Scientist: The target is a nuclear transport factor 2 family protein from Actinomycetes: MCEGSGTVSVLDELVRMETEGWQALTTPSGADYYDEHLTANAMMAFPFGVMGREEAVESLRAGDPWASFEISEPQVVELTDDSAILVYRASAQREGAPAYTAVMTSVFVREDGRWLLAFHQQSPT

The starting antibody Fv, numbered sequentially along each chain, is: VH: EVKLEESGGGLVQPGGSMKLSCVASRFTSDTYSYNWVRQSPEKGLEWVAQIRRKSLNYATHYAESVKGRFTISRDDSKSSVYLQMNNLRAEDTGIYYCTGNGHANWGQGTLVTVSA VL: DIVMTQAAPSVPVTPGESVSISCRSSKSLSSWFMEDNLYWFLQRPGQSPQLLIYRASYRASGVPDRFSGSGSGTAFTLRISRVEAEDVGVYYCMQSFYKPHTFGAGTKLELK

Modelled complex:
């Protein structure tokens, strides 16, 4: 069905989801957001290897909260009605440290009417 | 430059109590988490307790070996961190360090000896 | 608890030589944001520990560039090029990613 007037675009939905995730990561309970919003088979890819869902959530739970973040230049590639890729630039800062900057790739799938994160990868800049 | 200085160590009998203090000079009062780490010949370096910064609601965490006996606290208005140690045991003997900023900064240490 | 293993309790060295000190963790220290949460400290005789390397490979302020860290995940190395007499002491690795924070048993750098 075509998107009607007043509906939220996929880009807007996924930017809101990603922003909520970053906002959660500024708090001590930030990993709980991802424990609720990752797919069961989610994975994260890094130069050092692959993390599955459980290891990824644990790594977020162990890490310090971010002091601040900014999302810019978001773009979406819609793959199907229920899957899309969000690409954006992030800048985030730990208290007392230089900013971390990267291009982020997040793959979302819709399950039972909800967007969930299925895959994530970062390209530091 | 942050400098940390511990005090309050000394000789105490088993079952006794002692309170350690750590003063941070040039401290930005509420922006760092602090830890106590102890060192003994038998166990080496051993993390004891942490108190998080204000933005993390001053949450506290303890090593299992001290949980229920030790209490970490802080007073940002005095740039101070404290470790209240109760029901002390021989294995609590060691040099106690206050550390800040993810263990980037260490004090000189204060010796605690638990002996009959 | 995460076990930090430094297999060598001591390493003899002649000034001017290069040396490597190894550390392994019982669990990956890599994070979602590509931070390896492994730290290296030097404790010189009679002194408190001093931070040398944070997040596996970054030198702390004031640490000479002859100190370098490498590795990721569960295996890490501290390299000291052109060892000087002031480098004598005990080197500890530490993880602060998981609670409790845990230290290796240390590797003593000794002059031959």
């Amino acid at each position: 069905m075509c998107e009607g007037s007043g509906t939220v675009s996929v880009l807007d939905e996924l930017v809101r989801m990603e922003t909520e995730g970053w906002q959660a990561l500024t708090t001590p309970s930030g990993a709980d957001y991802y424990d609720e919003h990752l797919t069961a088979n989610a994975m994260m890819a890094f130069p050092f290897g692959v993390m599955g869902r459980e290891e990824a959530v644990e790594s977020l739970r162990a890490g310090d909260p971010w002091a601040s973040f900014e999302i810019s230049e978001p773009q979406v590639v819609e793959l199907t009605d229920d899957s899309a890729i969000l690409v954006y630039r992030a800048s985030a800062q730990r208290e007392g440290a230089p900013a971390y900057t990267a291009v982020m790739t997040s793959v979302f799938v819709r399950e039972d009417g909800r967007w969930l994160l299925a895959f994530h990868q970062q390209s530091p800049t | 430059e942050v400098k940390l200085e511990e005090s309050g160590g000394g000789l105490v009998q088993p079952g006794g109590s002692m309170k350690l203090s750590c003063v941070a000079s040039r401290f930005t009062s509420d922006t760092y988490s602090y830890n106590w780490v102890r060192q003994s010949p038998e166990k080496g370096l051993e993390w004891v307790a942490q108190i998080r910064r204000k933005s993390l609601n001053y949450a506290t965490h303890y090593a299992e070996s001290v949980k229920g006996r030790f209490t970490i606290s802080r007073d940002d208005s005095k740039s101070s961190v404290y470790l209240q140690m109760n029901n002390l045991r021989a294995e609590d003997t060691g040099i106690y360090y206050c550390t800040g900023n993810g263990h980037a900064n260490w004090g000189q240490g204060t010796l605690v000896t638990v002996s009959a | 608890d995460i076990v930090m293993t430094q297999a060598a309790p001591s390493v003899p060295v002649t000034p001017g030589e290069s040396v490597s000190i190894s550390c392994r963790s019982s669990k990956s220290l890599s994070s979602w944001f590509m931070e390896d949460n492994l730290y290296w400290f030097l404790q010189r005789p009679g002194q408190s520990p001093q931070l040398l390397i944070y997040r596996a490979s970054y030198r702390a302020s004031g640490v000479p560039d002859r100190f370098s860290g490498s590795g990721s995940g569960t295996a890490f190395t501290l390299r000291i090029s052109r060892v000087e007499a002031e480098d004598v002491g005990v080197y500890y690795c530490m993880q602060s990613f998981y609670k409790p924070h845990t230290f290796g048993a240390g590797t003593k750098l000794e002059l031959k």

How does it sit?

Colleague: Every structure and binding outcome here is a computer prediction, not a measurement. Light CDR-L1 puts Trp32 and Phe33 into a hydrophobic pocket lined by target Trp22, Met44, Leu60 and Trp66, while light Glu35 pairs with target Arg94. Heavy Arg52 and Arg53 form salt bridges with target Asp64, and Arg53 also reaches Glu95. This design is the first template.

Scientist: Suppose someone swaps in light F33D. Is that an upgrade?

Colleague: No, a large predicted downgrade. Light Phe33 lies against target Trp22, Leu25, Leu60, Trp66 and Tyr100. Aspartate gives no reliable pose, probably because burying a charge there is costly.

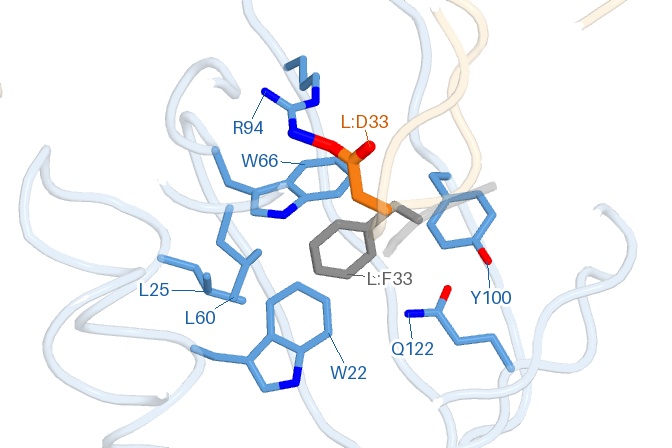
Light F33D near target Trp22, Leu25 and Trp66, with the old side chain gray, the new one orange and target residues blue. The close-ups each come from a single predicted structure, whose polar contacts are dashed; the text follows the consensus of the predictions, so the two can differ.

Scientist: Rate light S31R, E35W and F97L together: helps, hurts, or neutral?

Colleague: Predicted to hurt, with no dependable pose. Light Ser31 only grazes the target, and Phe97, in CDR-L3, rests on target Ser59 and Ala62. Tryptophan cannot keep Glu35's salt bridge, a plausible but unisolated cause.

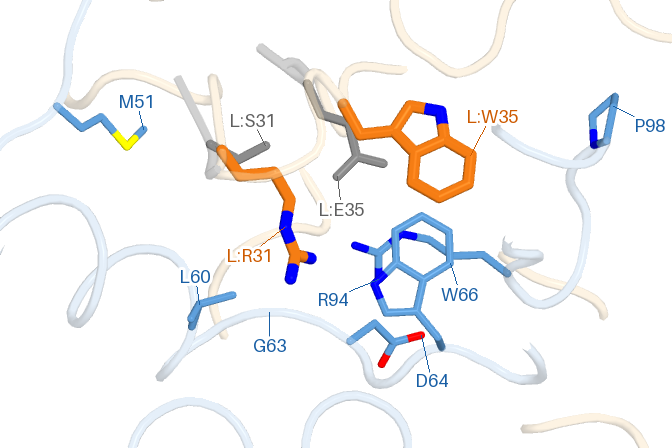
Light S31R and E35W near target Asp64, Trp66 and Arg94.

Scientist: Your verdict on light Y98R: a help, a hindrance, or neither?

Colleague: A predicted hindrance. This CDR-L3 tyrosine packs against target Glu58 and Ala62. Arginine might seem a match for the glutamate, but no settled pose emerges, so the ring's packing may matter more.

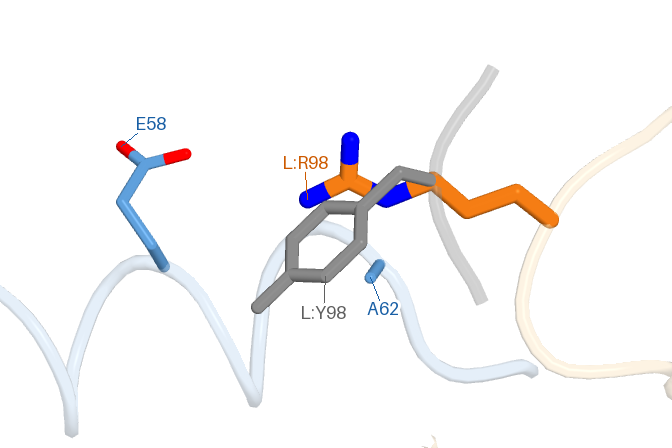
Light Y98R beside target Glu58 and Ala62.

Scientist: True or false: light W32F costs some binding.

Colleague: False; predicted binding improves, and this becomes the template. Phenylalanine keeps target Met44, Ala56, Leu60 and His120, and the backbone hydrogen bonds to Ser59 and Gln122. It trades Tyr34, Leu38 and Leu117 for Phe46. The smaller ring may fit the pocket more comfortably.

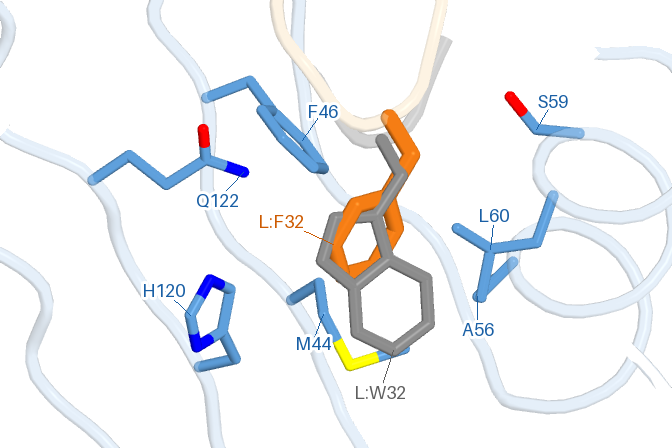
Light W32F among target Met44, Phe46, Leu60 and His120.

Scientist: Consider heavy R53H with light F32W. Do they raise, lower, or preserve binding?

Colleague: They lower it sharply in the prediction. Heavy Arg53, in CDR-H2, pairs with target Glu95 and hydrogen-bonds to the Pro65 and Trp66 backbone; the shorter, mostly neutral histidine merely brushes Glu95. Light Trp32 regains target Tyr34 and Leu117 but undoes the previous gain, so both mutations probably contribute.

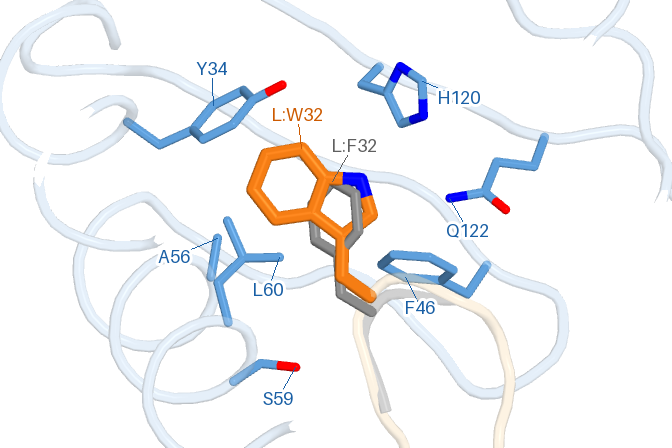
Light F32W among target Tyr34, Phe46, Leu60 and His120.

Scientist: Would heavy R52W and N101R with light F97L be an upgrade?

Colleague: Yes, a predicted upgrade, and the new template. Heavy Trp52 exchanges a salt bridge for packing on target Pro28, Asp64 and Pro65, while heavy Gln50 gains a hydrogen bond to Asp64. Heavy Arg101, in CDR-H3, touches target Gly96 as asparagine does, and light Leu97 makes looser contact than phenylalanine. Aromatic rings suit prolines, but no mutation earns the credit alone.

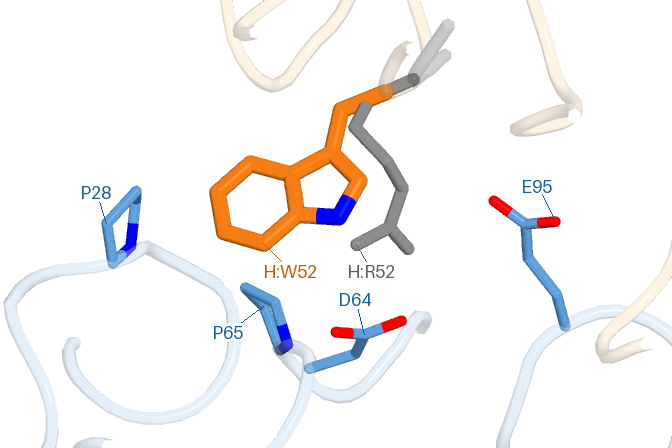
Heavy R52W beside target Pro28, Asp64 and Pro65.

Scientist: How do you rate light F33M with M34G?

Colleague: They help, by prediction, and join the template. Light Met33 keeps target Trp22, Leu25 and Trp66, loses Leu60, and makes a backbone hydrogen bond to Gln122 as light Phe32 loses its own. Gly34 gives up methionine's packing, including target Phe46, Pro47 and Pro124. Contacts hardly explain the gain; perhaps added flexibility lets the loop settle.

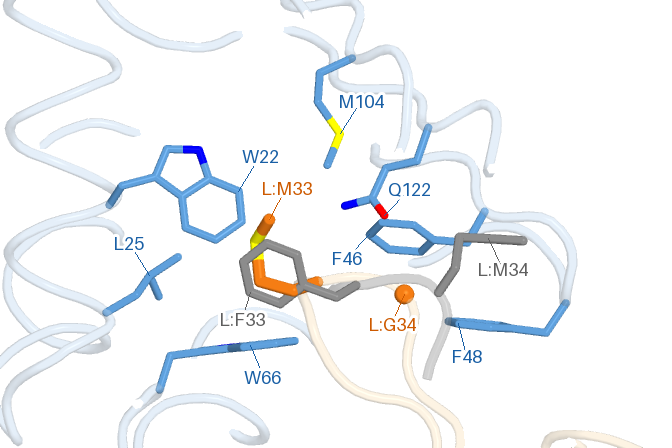
Light F33M and M34G near target Trp22, Phe46, Trp66 and Gln122.

Scientist: What is your verdict on light S30L with E35P?

Colleague: A major hindrance to predicted binding. Light Ser30 touches target Phe48, whereas leucine meets Gly49. Light Pro35 reaches target Tyr100 but loses glutamate's Trp66 packing and Arg94 salt bridge, and may stiffen the loop.

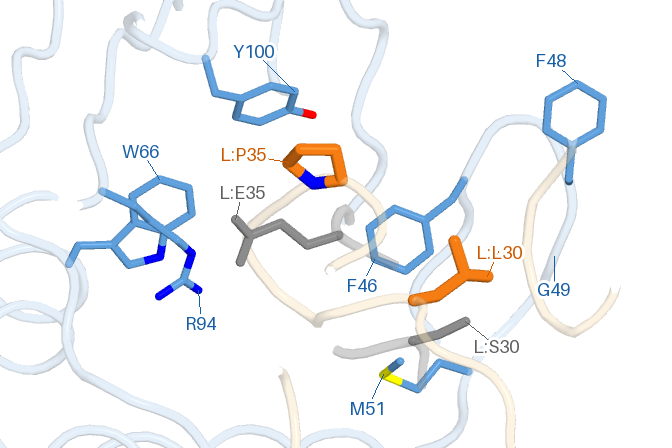
Light S30L and E35P near target Phe48, Gly49, Arg94 and Tyr100.

Scientist: True or false: heavy A104Q with light E35P and N37D costs binding.

Colleague: True, predicted binding drops. Heavy Gln104, in CDR-H3, gains a hydrogen bond to the target Gly96 backbone, and light Asp37, in CDR-L1, takes over the Arg94 salt bridge. Neither original residue holds steady contact, yet these additions apparently cannot offset proline replacing light Glu35.

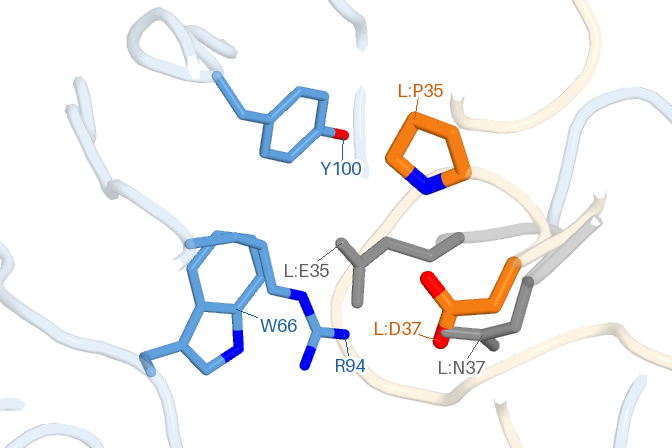
Light E35P and N37D near target Trp66, Arg94 and Tyr100.

Scientist: Consider light E35P with D36I. Which way does binding go?

Colleague: Far down, in the model. Light Ile36 touches target Phe48 just as aspartate does. Light Pro35 packs on target Trp66 and Tyr100, but the Arg94 salt bridge is gone and light Met33 loses Trp66. Added hydrophobicity seems a poor substitute for the charge pair.

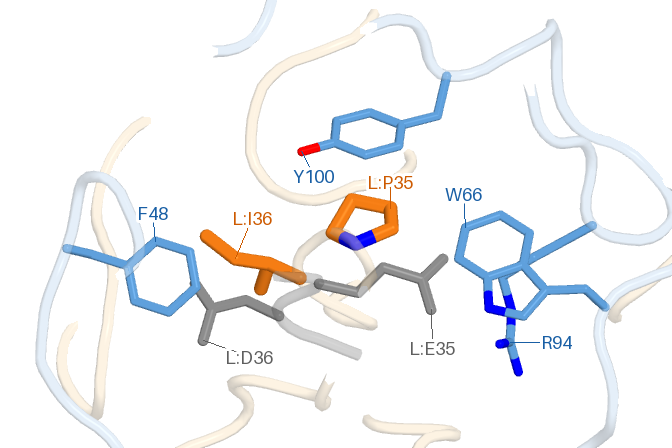
Light E35P and D36I near target Phe48, Trp66 and Arg94.

Scientist: Suppose light S30L and E35P come with light S57N. An upgrade?

Colleague: No, a predicted downgrade. Light Leu30 again shifts to target Gly49, and Pro35 forfeits Arg94. Light Leu97 gains a backbone hydrogen bond with target Gly63, but light position 57, in CDR-L2, makes no lasting contact either way. Why the loss is milder than with the pair alone is unclear.

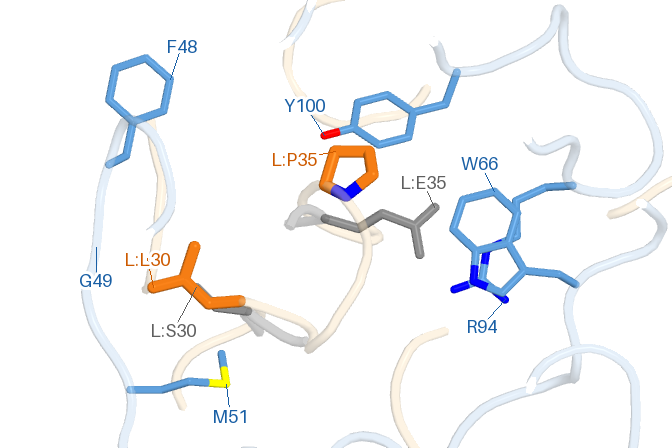
Light S30L and E35P near target Gly49, Trp66 and Arg94.

Scientist: Rate heavy T31K with light S30G and R55V.

Colleague: They are expected to hurt badly. Heavy position 31, in CDR-H1, only skims target Glu95 before and after. Light Gly30 loosens the Phe48 contact, and light Val55, in CDR-L2, loses arginine's faint contacts around target Trp66 and Pro98. Such modest changes don't account well for so large a fall.

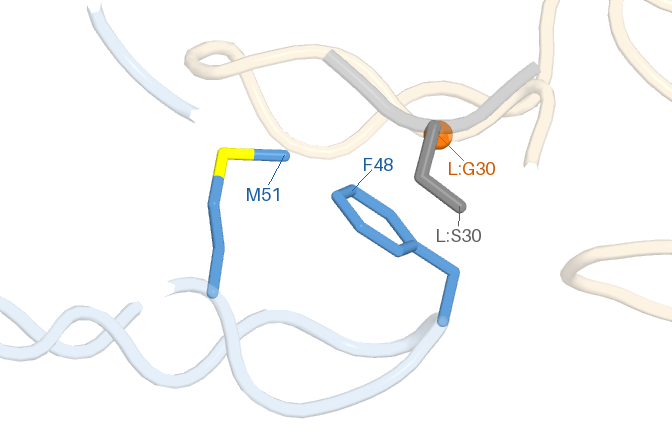
Light S30G beside target Phe48 and Met51.

Scientist: Are light S31L, G34M and E35Y a help or a hindrance?

Colleague: A severe predicted hindrance, leaving no credible pose. Two small residues that graze target Phe46 and Phe48 become bulky, and tyrosine removes the charge facing target Arg94. Crowding and the missing salt bridge could both matter.

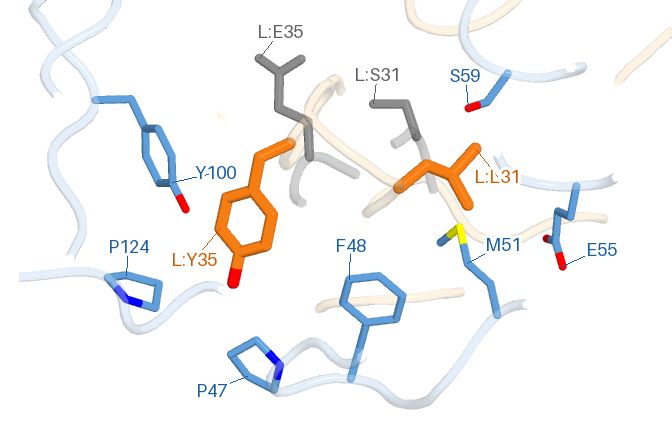
Light S31L and E35Y near target Phe48, Met51 and Tyr100.

Scientist: True or false: light E35P with only N37D costs binding.

Colleague: True, the prediction weakens. Light Asp37 again pairs with target Arg94, while Pro35 moves from Trp66 to Tyr100. The pair thus loses with or without heavy A104Q, suggesting that relocating the charge cannot replace everything light Glu35 provides.

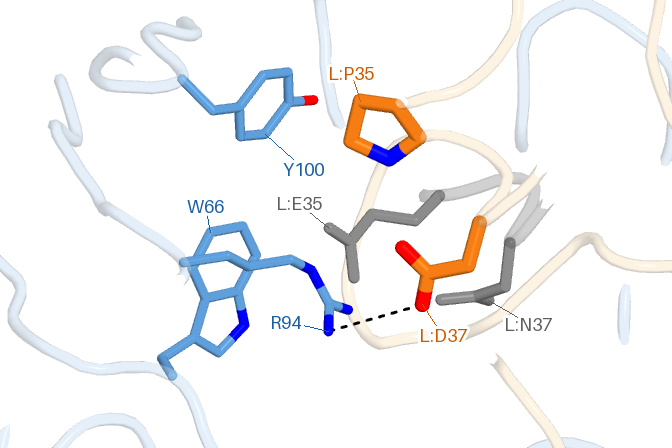
Light E35P and N37D beside target Trp66, Arg94 and Tyr100.

Scientist: Do light S31R and G34A raise, lower, or preserve binding?

Colleague: They lower predicted binding. Both replace glancing contacts with firmer ones: light Arg31 hydrogen-bonds to the target backbone at Ser59, Ala62 and Asp64, and light Ala34 packs on Phe46, Tyr100 and Gln122. However, Arg31 sits near target Arg94, so repulsion or lost glycine flexibility may outweigh the gains.

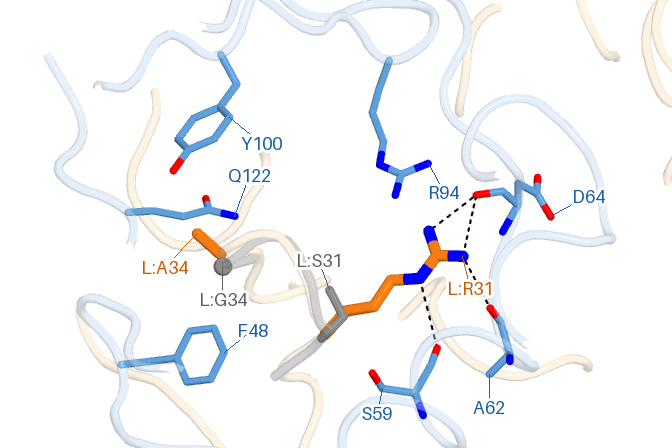
Light S31R and G34A near target Ser59, Asp64, Arg94 and Tyr100.

Scientist: Would light A56L be an upgrade?

Colleague: No, a modelled downgrade. Neither residue at this CDR-L2 position steadily touches the target, though neighbouring light Arg55 now lies against target Arg94. Any effect is presumably indirect.

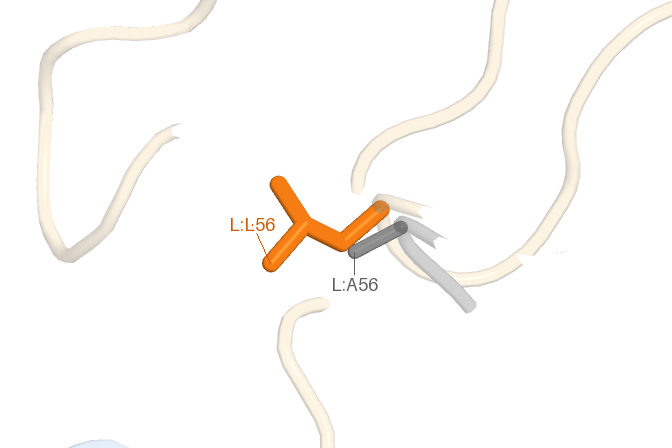
Light A56L, with no target residue close enough to draw.

Scientist: Which design comes out best?

Colleague: The template carrying heavy R52W and N101R with light W32F, F33M, M34G and F97L. It has a confident modelled interface and is predicted to bind far better than the start: VH: EVKLEESGGGLVQPGGSMKLSCVASRFTSDTYSYNWVRQSPEKGLEWVAQIWRKSLNYATHYAESVKGRFTISRDDSKSSVYLQMNNLRAEDTGIYYCTGRGHANWGQGTLVTVSA VL: DIVMTQAAPSVPVTPGESVSISCRSSKSLSSFMGEDNLYWFLQRPGQSPQLLIYRASYRASGVPDRFSGSGSGTAFTLRISRVEAEDVGVYYCMQSLYKPHTFGAGTKLELK

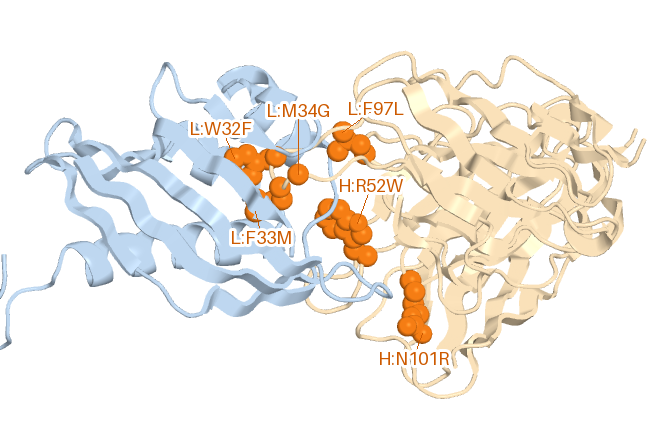
The final complex, with the target pale blue, the binder pale orange and side chains that differ from the start as orange spheres.

Scientist: So what does this target want?

Colleague: The predictions favor hydrophobic side chains in its pocket: phenylalanine over tryptophan at light 32, against target Met44 and Leu60, and methionine at light 33, paired with Gly34, against target Trp22, Leu25 and Trp66. Around the pocket they favor small residues at light 30 and 31, light Glu35 facing target Arg94, and light Tyr98 on target Ala62. On the heavy chain, they favor Trp52 against target Pro28 and Pro65, and Arg53 facing Glu95.

They disfavor aspartate at light 33, arginine at light 31 or 98, and replacing light Glu35. Many of these preferences, including those at light 31 and 35, rest on combined mutations and remain inferences. Extra contacts alone do not guarantee better predicted binding.